The starting design is a 123-residue nanobody set against the small subunit of an aerobic-type carbon monoxide dehydrogenase, a CoxS/CutS-like protein.

Target: MKKLVEIKVNGETHEILIEPWWSLARALREQLGLTGTKISCETGDCGACTVLIDGKAVKSCLFPAMKARGREIMTIEGISSNKKGELHPLQQAFVEHFAVQCGYCTPGMIMTAKALLDENPKPTEEQVKEYLCGNLCRCTGYTKIIEAVLAAADKM

Starting nanobody: QVQLVESGGGLVQAGGSLRLSCTASGRTDSILLMAWFRQAPGKERDRVSAINWKKGNTWYHDSVKGRFTISRDNAKNTVYLQMNSLKPEDTAVYYCAAAGLHYGDYYLEYGYWGQGTQVTVSS

In silico complex, binder last:
């Protein structure tokens, strides 16, 4: 039996129709069409589903959609406050450092990195590695991703 | 939307050369990156090389660096992969892919893919 719930995503309030057992990741993708939130492992191992809930990085595939009521949710679609077609500094750095590998891990990596930079604007390389350890990338190692995050921090 | 069409695959002896081509059509102004991926049987798809569509700077996987060259022809909306000194381990289906932003969406992914072209390198 689906339930009508109200959630706030990327600064806008939405009413969505969900099953009680749906994850936030599923609700975002299927009810709001926000497909930048990727679903892969659904066990918390990969981090592809990472979004911000009240400014903190959360693996949305393990977060019940019904628990999102009253919270502020940001997905990758909401990361830029700028006009259409303009990249957030993190996205620009990912392009410039070739950190967009297959692209599946990229939204989760960027959301995790945003949470880090909001809390610690000048992180060390080790702090970046520690924050990203919950996000897996299959295509190559983390070197380009870490470089991109550090470069984005310097442009702030 | 962006459509990608690859060509240039085939059978070649070890030590030989091939040139792959990938022509983009449609909304190519949204492209930020072009890349070549490859997938051997039973293996995961790996990024081989990439080029920044606007700036022209390039990246190569260590396994192909010095042997492969990615280039672009802006007038033809075409990306090339020149593959020299080919080895049997280069045998794979090669895919062209494009990354960019969708209208109304602000995330990066390789969202556009060609059909793939087979490259076979014999001993």
């Amino acid at each position: 039996m689906k339930k009508l719930v109200e959630i706030k995503v990327n600064g806008e309030t939405h009413e969505i129709l969900i099953e009680p057992w749906w994850s936030l990741a599923r609700a975002l993708r299927e009810q709001l069409g926000l497909t930048g939130t990727k679903i892969s492992c659904e066990t918390g191992d990969c981090g592809a589903c990472t979004v911000l809930i009240d400014g903190k990085a959360v693996k949305s595939c393990l977060f019940p959609a019904m628990k999102a009521r009253g919270r502020e949710i940001m997905t990758i679609e909401g990361i830029s406050s700028n006009k259409k077609g303009e990249l957030h500094p993190l996205q620009q750095a990912f392009v410039e450092h070739f950190a967009v590998q297959c692209g599946y891990c990229t939204p989760g990596m960027i959301m995790t990195a945003k949470a880090l930079l909001d809390e610690n604007p000048k992180p060390t390389e080790e702090q970046v590695k520690e924050y990203l350890c919950g996000n897996l990338c299959r295509c190559t190692g983390y070197t380009k991703i870490i470089e991109a995050v550090l470069a984005a921090a310097d442009k702030m | 939307q962006v459509q990608l069409v690859e060509s240039g695959g085939g059978l070649v002896q070890a030590g030989g050369s091939l040139r792959l081509s990938c022509t983009a059509s449609g909304r190519t102004d949204s492209i930020l990156l072009m890349a070549w991926f490859r997938q051997a049987p039973g293996k995961e798809r790996d990024r081989v090389s990439a080029i920044n569509w606007k700036k022209g700077n390039t990246w190569y996987h260590d396994s192909v660096k010095g042997r492969f060259t990615i280039s672009r022809d802006n007038a033809k909306n075409t990306v090339y992969l020149q593959m020299n000194s080919l080895k049997p381990e280069d045998t794979a289906v090669y895919y062209c892919a494009a990354a960019g932003l969708h209208y109304g969406d602000y995330y990066l992914e390789y969202g556009y893919w060609g059909q793939g072209t087979q490259v076979t390198v014999s001993s």

Every complex here is a predicted structure, and every effect on binding is computed from its interface rather than measured. Numbering is sequential along each chain, with no antibody scheme, and residues belong to the nanobody unless marked as the target's.

Leu33 of CDR1 and Ala50, Asn57 and Trp59 of CDR2 gather around target Phe98, while framework Arg47 hydrogen bonds to the backbone of target Phe98 and Val100. In CDR3, Leu108 lies against target Gln91, Val95 and Val100, and Tyr110 runs along the target loop from Val100 to Cys102. Each mutant is made from the parent, meaning the best design so far, and is compared with it.

The first mutant has lysine in place of Ile51, phenylalanine in place of Leu101, tyrosine in place of Asp105 and glutamine in place of Tyr110. The set is predicted to be severely damaging. In the parent, Leu101 rests on target Gly85 and Leu87, and Tyr110 hydrogen bonds to the backbone of target Val100. The mutant yields no reliable pose, so no single swap can be blamed.

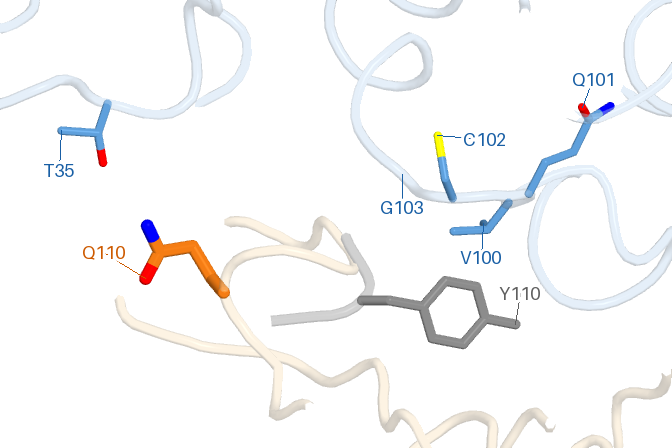
Glutamine (orange) in place of Tyr110 (gray), laid onto the parent's pose, with target Thr35 and Val100 to Gly103 in blue. These views use one predicted model apiece and draw its polar contacts as dashes; the text follows the consensus of the predictions, so the two can differ.

Next come tryptophan in place of Ala50, tyrosine in place of Asn52, isoleucine in place of Thr58 and phenylalanine in place of Tyr110, together predicted to be severely damaging. Little Ala50 sits directly against target Phe98, which Asn52 and Thr58 only graze. Added bulk may crowd that ring, though the modelled complex is too uncertain to show it.

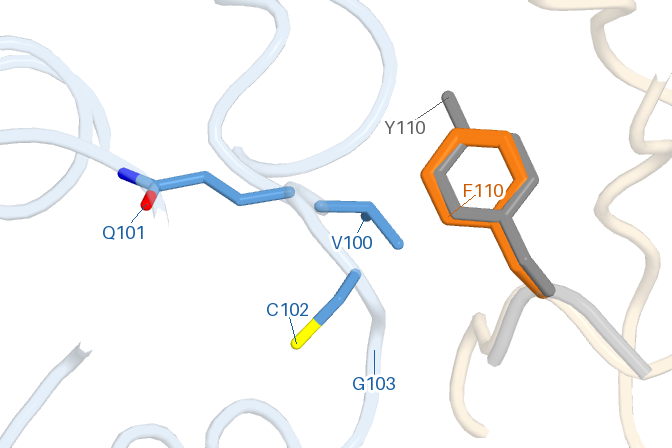
Phenylalanine in place of Tyr110, laid onto the parent's pose beside target Val100 to Gly103.

Phenylalanine in place of Tyr103, with tryptophan in place of Tyr106, is predicted to be tolerated, with no gain, so the parent stays. Position 103 has no stable partner either way. Tyr106 touches target Lys84 and hydrogen bonds through its backbone to target Gln91; tryptophan keeps neither contact, suggesting that they contribute little.

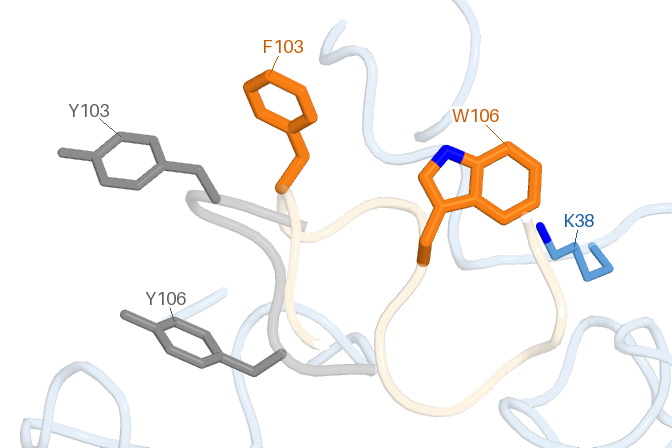
Tryptophan in place of Tyr106 and phenylalanine in place of Tyr103, with target Lys38 and the parent laid onto the new pose.

Asparagine in place of Lys55 and aspartate in place of Tyr110 are predicted to be damaging. The salt bridge from Lys55 to target Glu96 disappears, as does the hold of Tyr110 on target Val100 to Cys102, and the nanobody shifts. Both replacements are probably too short to reach the old partners.

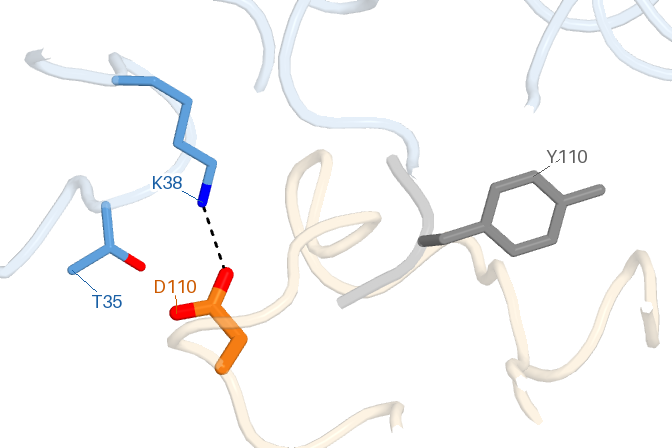
Aspartate in place of Tyr110, with target Thr35 and Lys38 and the parent laid onto the new pose.

Glutamine in place of Glu109 is predicted to be tolerated, and the parent is unchanged. Glutamate pairs with target Lys38 and touches target Gly103, whereas the neutral amide only brushes them. This salt bridge appears dispensable.

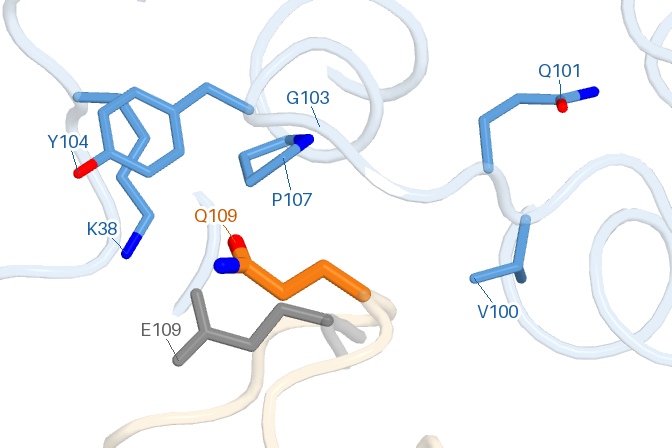
Glutamine in place of Glu109, near target Lys38, Gln101 and Gly103.

Tyrosine in place of Leu108 is predicted to be damaging. Leucine fits against target Gln91, Val95 and Val100, but tyrosine merely skims the surface. Framework Phe37 also loses target Cys102, and Glu44 its salt bridge to target Arg138. The long, rigid ring seems a poor match for this spot.

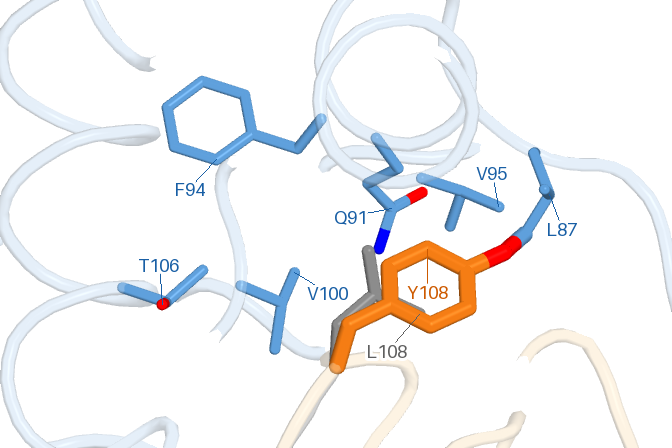
Tyrosine in place of Leu108, among target Gln91, Phe94, Val95 and Val100.

Threonine in place of Asn57 is predicted to be advantageous, and this mutant becomes the parent. Both residues lie against target Phe98, so the contacts do not explain the gain. Threonine's methyl group may offer the ring a less polar surface.

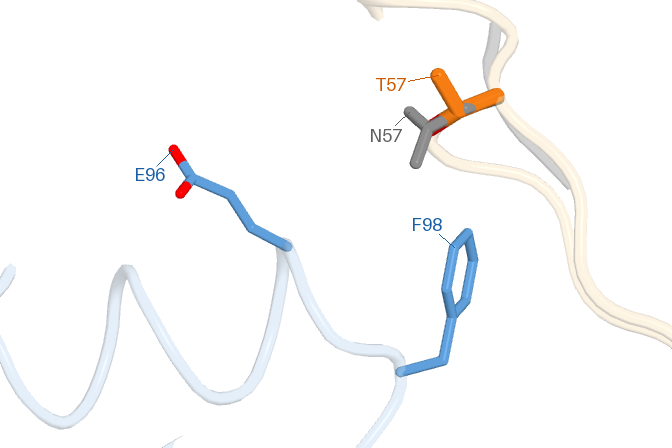
Threonine in place of Asn57, beside target Glu96 and Phe98.

Asparagine in place of both Gly104 and Asp105 is predicted to be advantageous, and the pair is carried forward. Asp105 holds a negative charge near target Glu77. Neutral Asn105 rests against that glutamate and hydrogen bonds to target Thr35 and the backbone of target Gly33. Relief of repulsion is a likely reason, although position 104, with no lasting contact before or after, could help through loop shape.

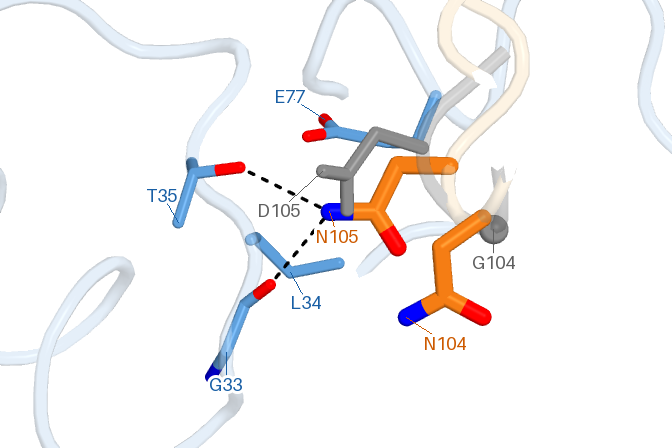
Asparagines in place of Gly104 and Asp105, with target Gly33, Thr35 and Glu77.

With phenylalanine in place of both Leu33 and Leu108, the change is predicted to be severely damaging. The two leucines share target Val95 and Val100, where two rings may not fit. That would agree with the tyrosine result at 108, but no trustworthy pose confirms it.

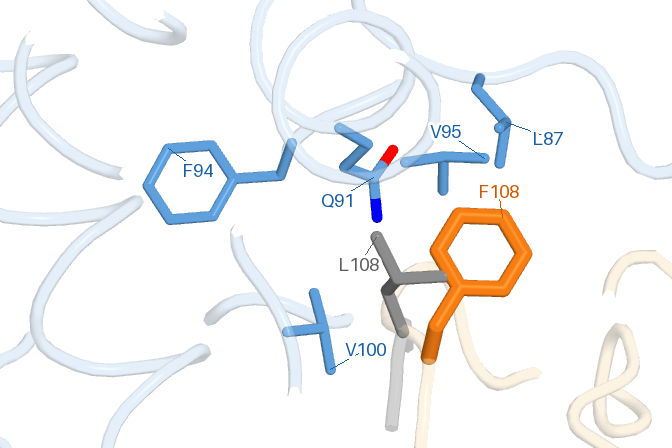
Phenylalanine in place of Leu108, among target Gln91, Val95 and Val100.

Another mutant combines tryptophan in place of Leu33, leucine in place of Thr58, histidine in place of Tyr107 and isoleucine in place of Tyr110. These swaps are predicted to be severely damaging. In this parent, Tyr107 hydrogen bonds to target Thr35 and Lys38 and covers target Gly36, Ile76 and Glu77. Histidine may not span that patch, but the mutant cannot be placed with confidence and the cause stays open.

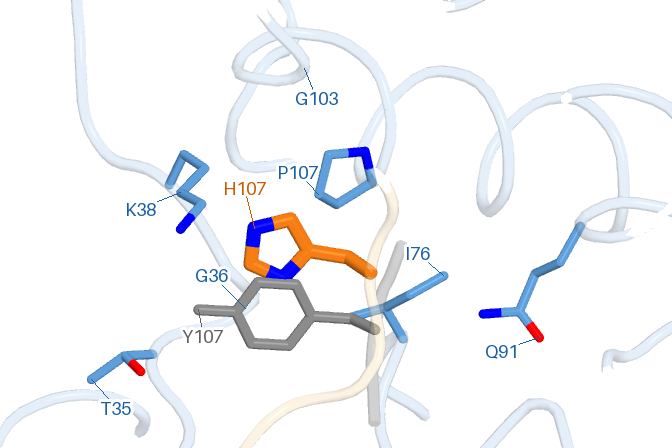
Histidine in place of Tyr107, near target Thr35, Gly36, Lys38 and Ile76.

Methionine in place of Leu33, leucine in place of Ala99, valine in place of Gly100 and proline in place of Tyr103 are together predicted to be advantageous, and all pass into the parent. Leu99 settles against target Val100, which alanine hardly reaches. Met33 keeps target Phe98 but gives up target Val95 and Val100. Elsewhere, Asn105 gains a hydrogen bond to target Glu77, and Thr57 eases off target Phe98. The nanobody's Val100 and Pro103 make no steady contact, though they may stiffen CDR3. No one swap can take the credit.

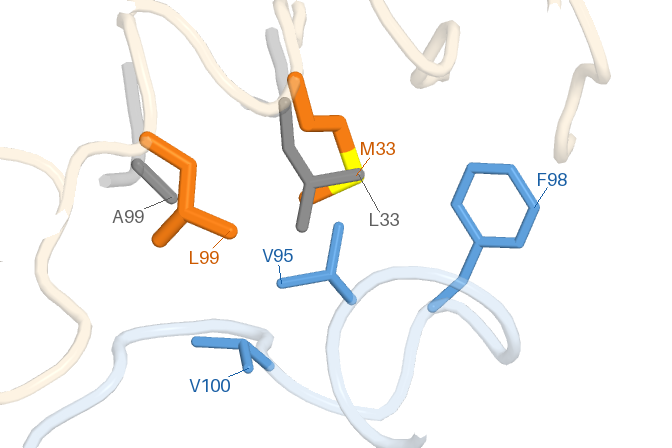
Methionine in place of Leu33 and leucine in place of Ala99, with target Val95, Phe98 and Val100.

Leucine in place of Ile51, alanine in place of Thr58, valine in place of Asn105 and phenylalanine in place of Tyr110 are predicted to be damaging. Positions 51 and 58 still only graze target Phe98. Val105 stays against target Glu77 but loses the hydrogen bonds to it and to target Gly33, while Phe110 keeps its packing without the bond to the backbone of target Val100. The missing polar groups are the likeliest cost.

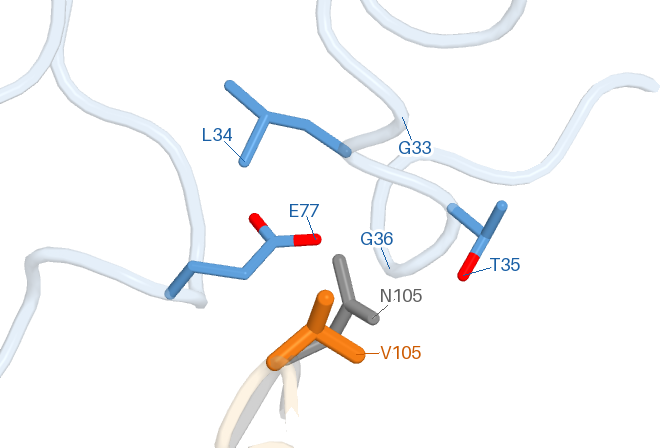
Valine in place of Asn105, beside target Gly33, Thr35 and Glu77.

Putting leucine in place of Met33, asparagine in place of Thr57, alanine in place of Leu99 and aspartate in place of Asn105 is predicted to be severely damaging. All are starting residues, and several early contacts return. However, Ala99 scarcely reaches target Val100, and Asp105 sets its charge beside target Glu77 without asparagine's hydrogen bonds. Tyr107 also lets go of target Lys38. These losses presumably outweigh the recovered packing.

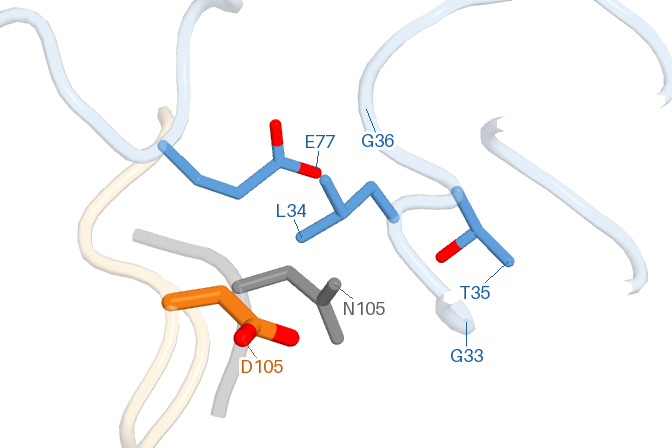
Aspartate in place of Asn105, beside target Gly33, Thr35 and Glu77.

Isoleucine in place of Leu108 is predicted to be damaging. The side chain keeps target Gln91 but trades target Val95 for target Thr106, and Asn105 loses its hydrogen bond to target Glu77. Since the two residues are isomers, shape seems to matter here as well as size.

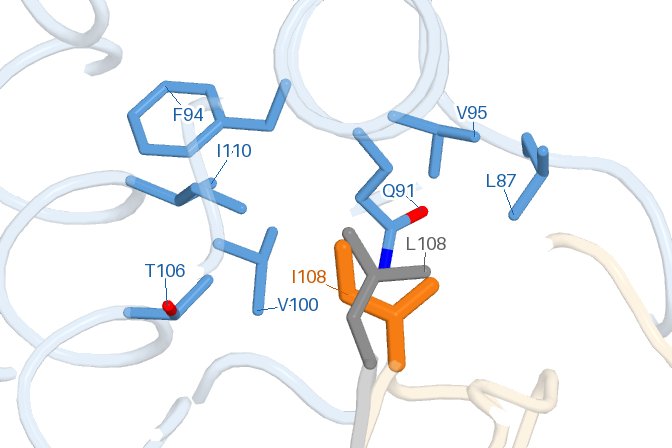
Isoleucine in place of Leu108, among target Gln91, Val95 and Thr106.

Tyrosine in place of Ala50, phenylalanine in place of Thr58, glutamate in place of Asn105 and serine in place of Tyr107 make a set that is predicted to be damaging. Glu105 hydrogen bonds to target Thr35 but brings negative charge back to target Glu77, and small Ser107 retains only target Ile76. Tyr50 adds a bond to the backbone of target Gln101, yet Arg47 and Tyr110 lose their backbone bonds along that same loop. Any of these could contribute.

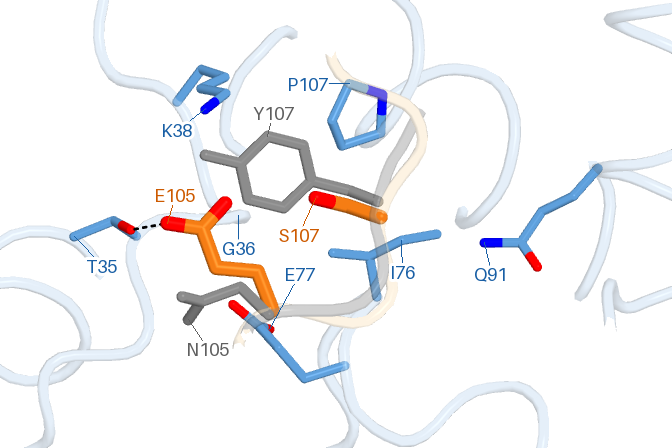
Glutamate in place of Asn105 and serine in place of Tyr107, with target Thr35, Lys38, Ile76 and Glu77.

On its own, leucine in place of Met33 is predicted to be tolerated, and the parent keeps methionine. Both touch target Phe98, and leucine adds target Val95 to no clear benefit. The earlier gain with Met33, and the steep loss in the mutant that reverses it, therefore probably come from the accompanying swaps.

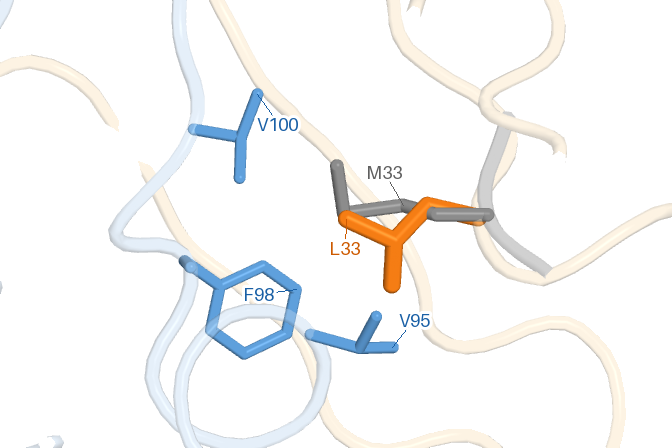
Leucine in place of Met33, with target Val95, Phe98 and Val100.

Tyrosine in place of Leu99 is predicted to be damaging. The ring keeps target Val100 and adds target Val95, but hydrogen bonds from Asn105 to target Glu77 and from the Tyr106 backbone to target Gln91 vanish. The extra bulk may displace the rest of CDR3.

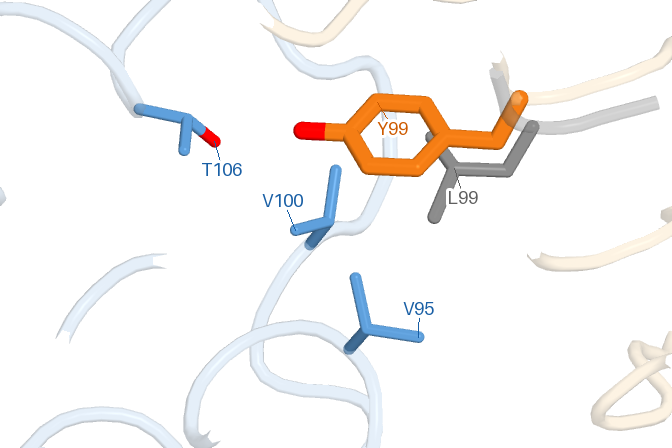
Tyrosine in place of Leu99, near target Val95, Val100 and Thr106.

The best design overall is the standing parent, which differs from the start by Met33, Thr57, Leu99, Val100, Pro103, Asn104 and Asn105. Its interface is modelled with confidence, and it is predicted to bind far better than the starting nanobody.

Final nanobody: QVQLVESGGGLVQAGGSLRLSCTASGRTDSILMMAWFRQAPGKERDRVSAINWKKGTTWYHDSVKGRFTISRDNAKNTVYLQMNSLKPEDTAVYYCAALVLHPNNYYLEYGYWGQGTQVTVSS

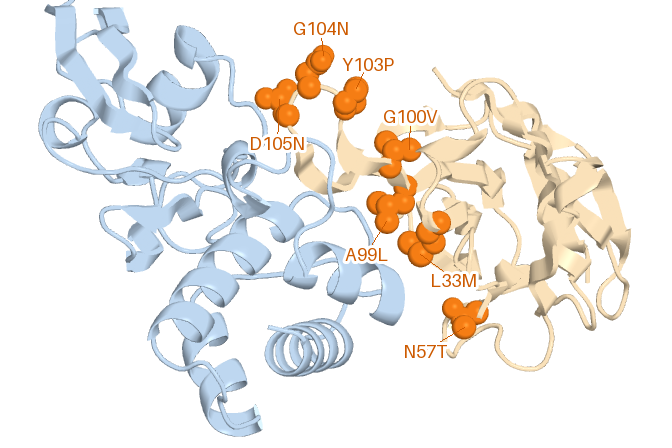
The whole final complex, with the target pale blue, the nanobody pale orange and side chains that differ from the start as orange spheres.

The predictions favor a binder that covers target Val95, Phe98 and Val100 with closely fitted, mostly nonpolar side chains: leucine at 108, probably leucine at 99, methionine or leucine at 33, and threonine at 57 alongside Ala50 and Trp59. Around that patch they favor hydrogen bonding, from Arg47 and Tyr110 to the target backbone, from Tyr107 to target Lys38, and from a neutral asparagine at 105 to target Gly33 and Glu77. Positions 103, 106 and 109 appear more forgiving.

The predictions disfavor tyrosine or isoleucine at 108 and tyrosine at 99. Less certainly, because those swaps come in groups, they also disfavor an acid at 105, aromatic bulk at 33 or 50, and the loss of tyrosine at 107 or 110.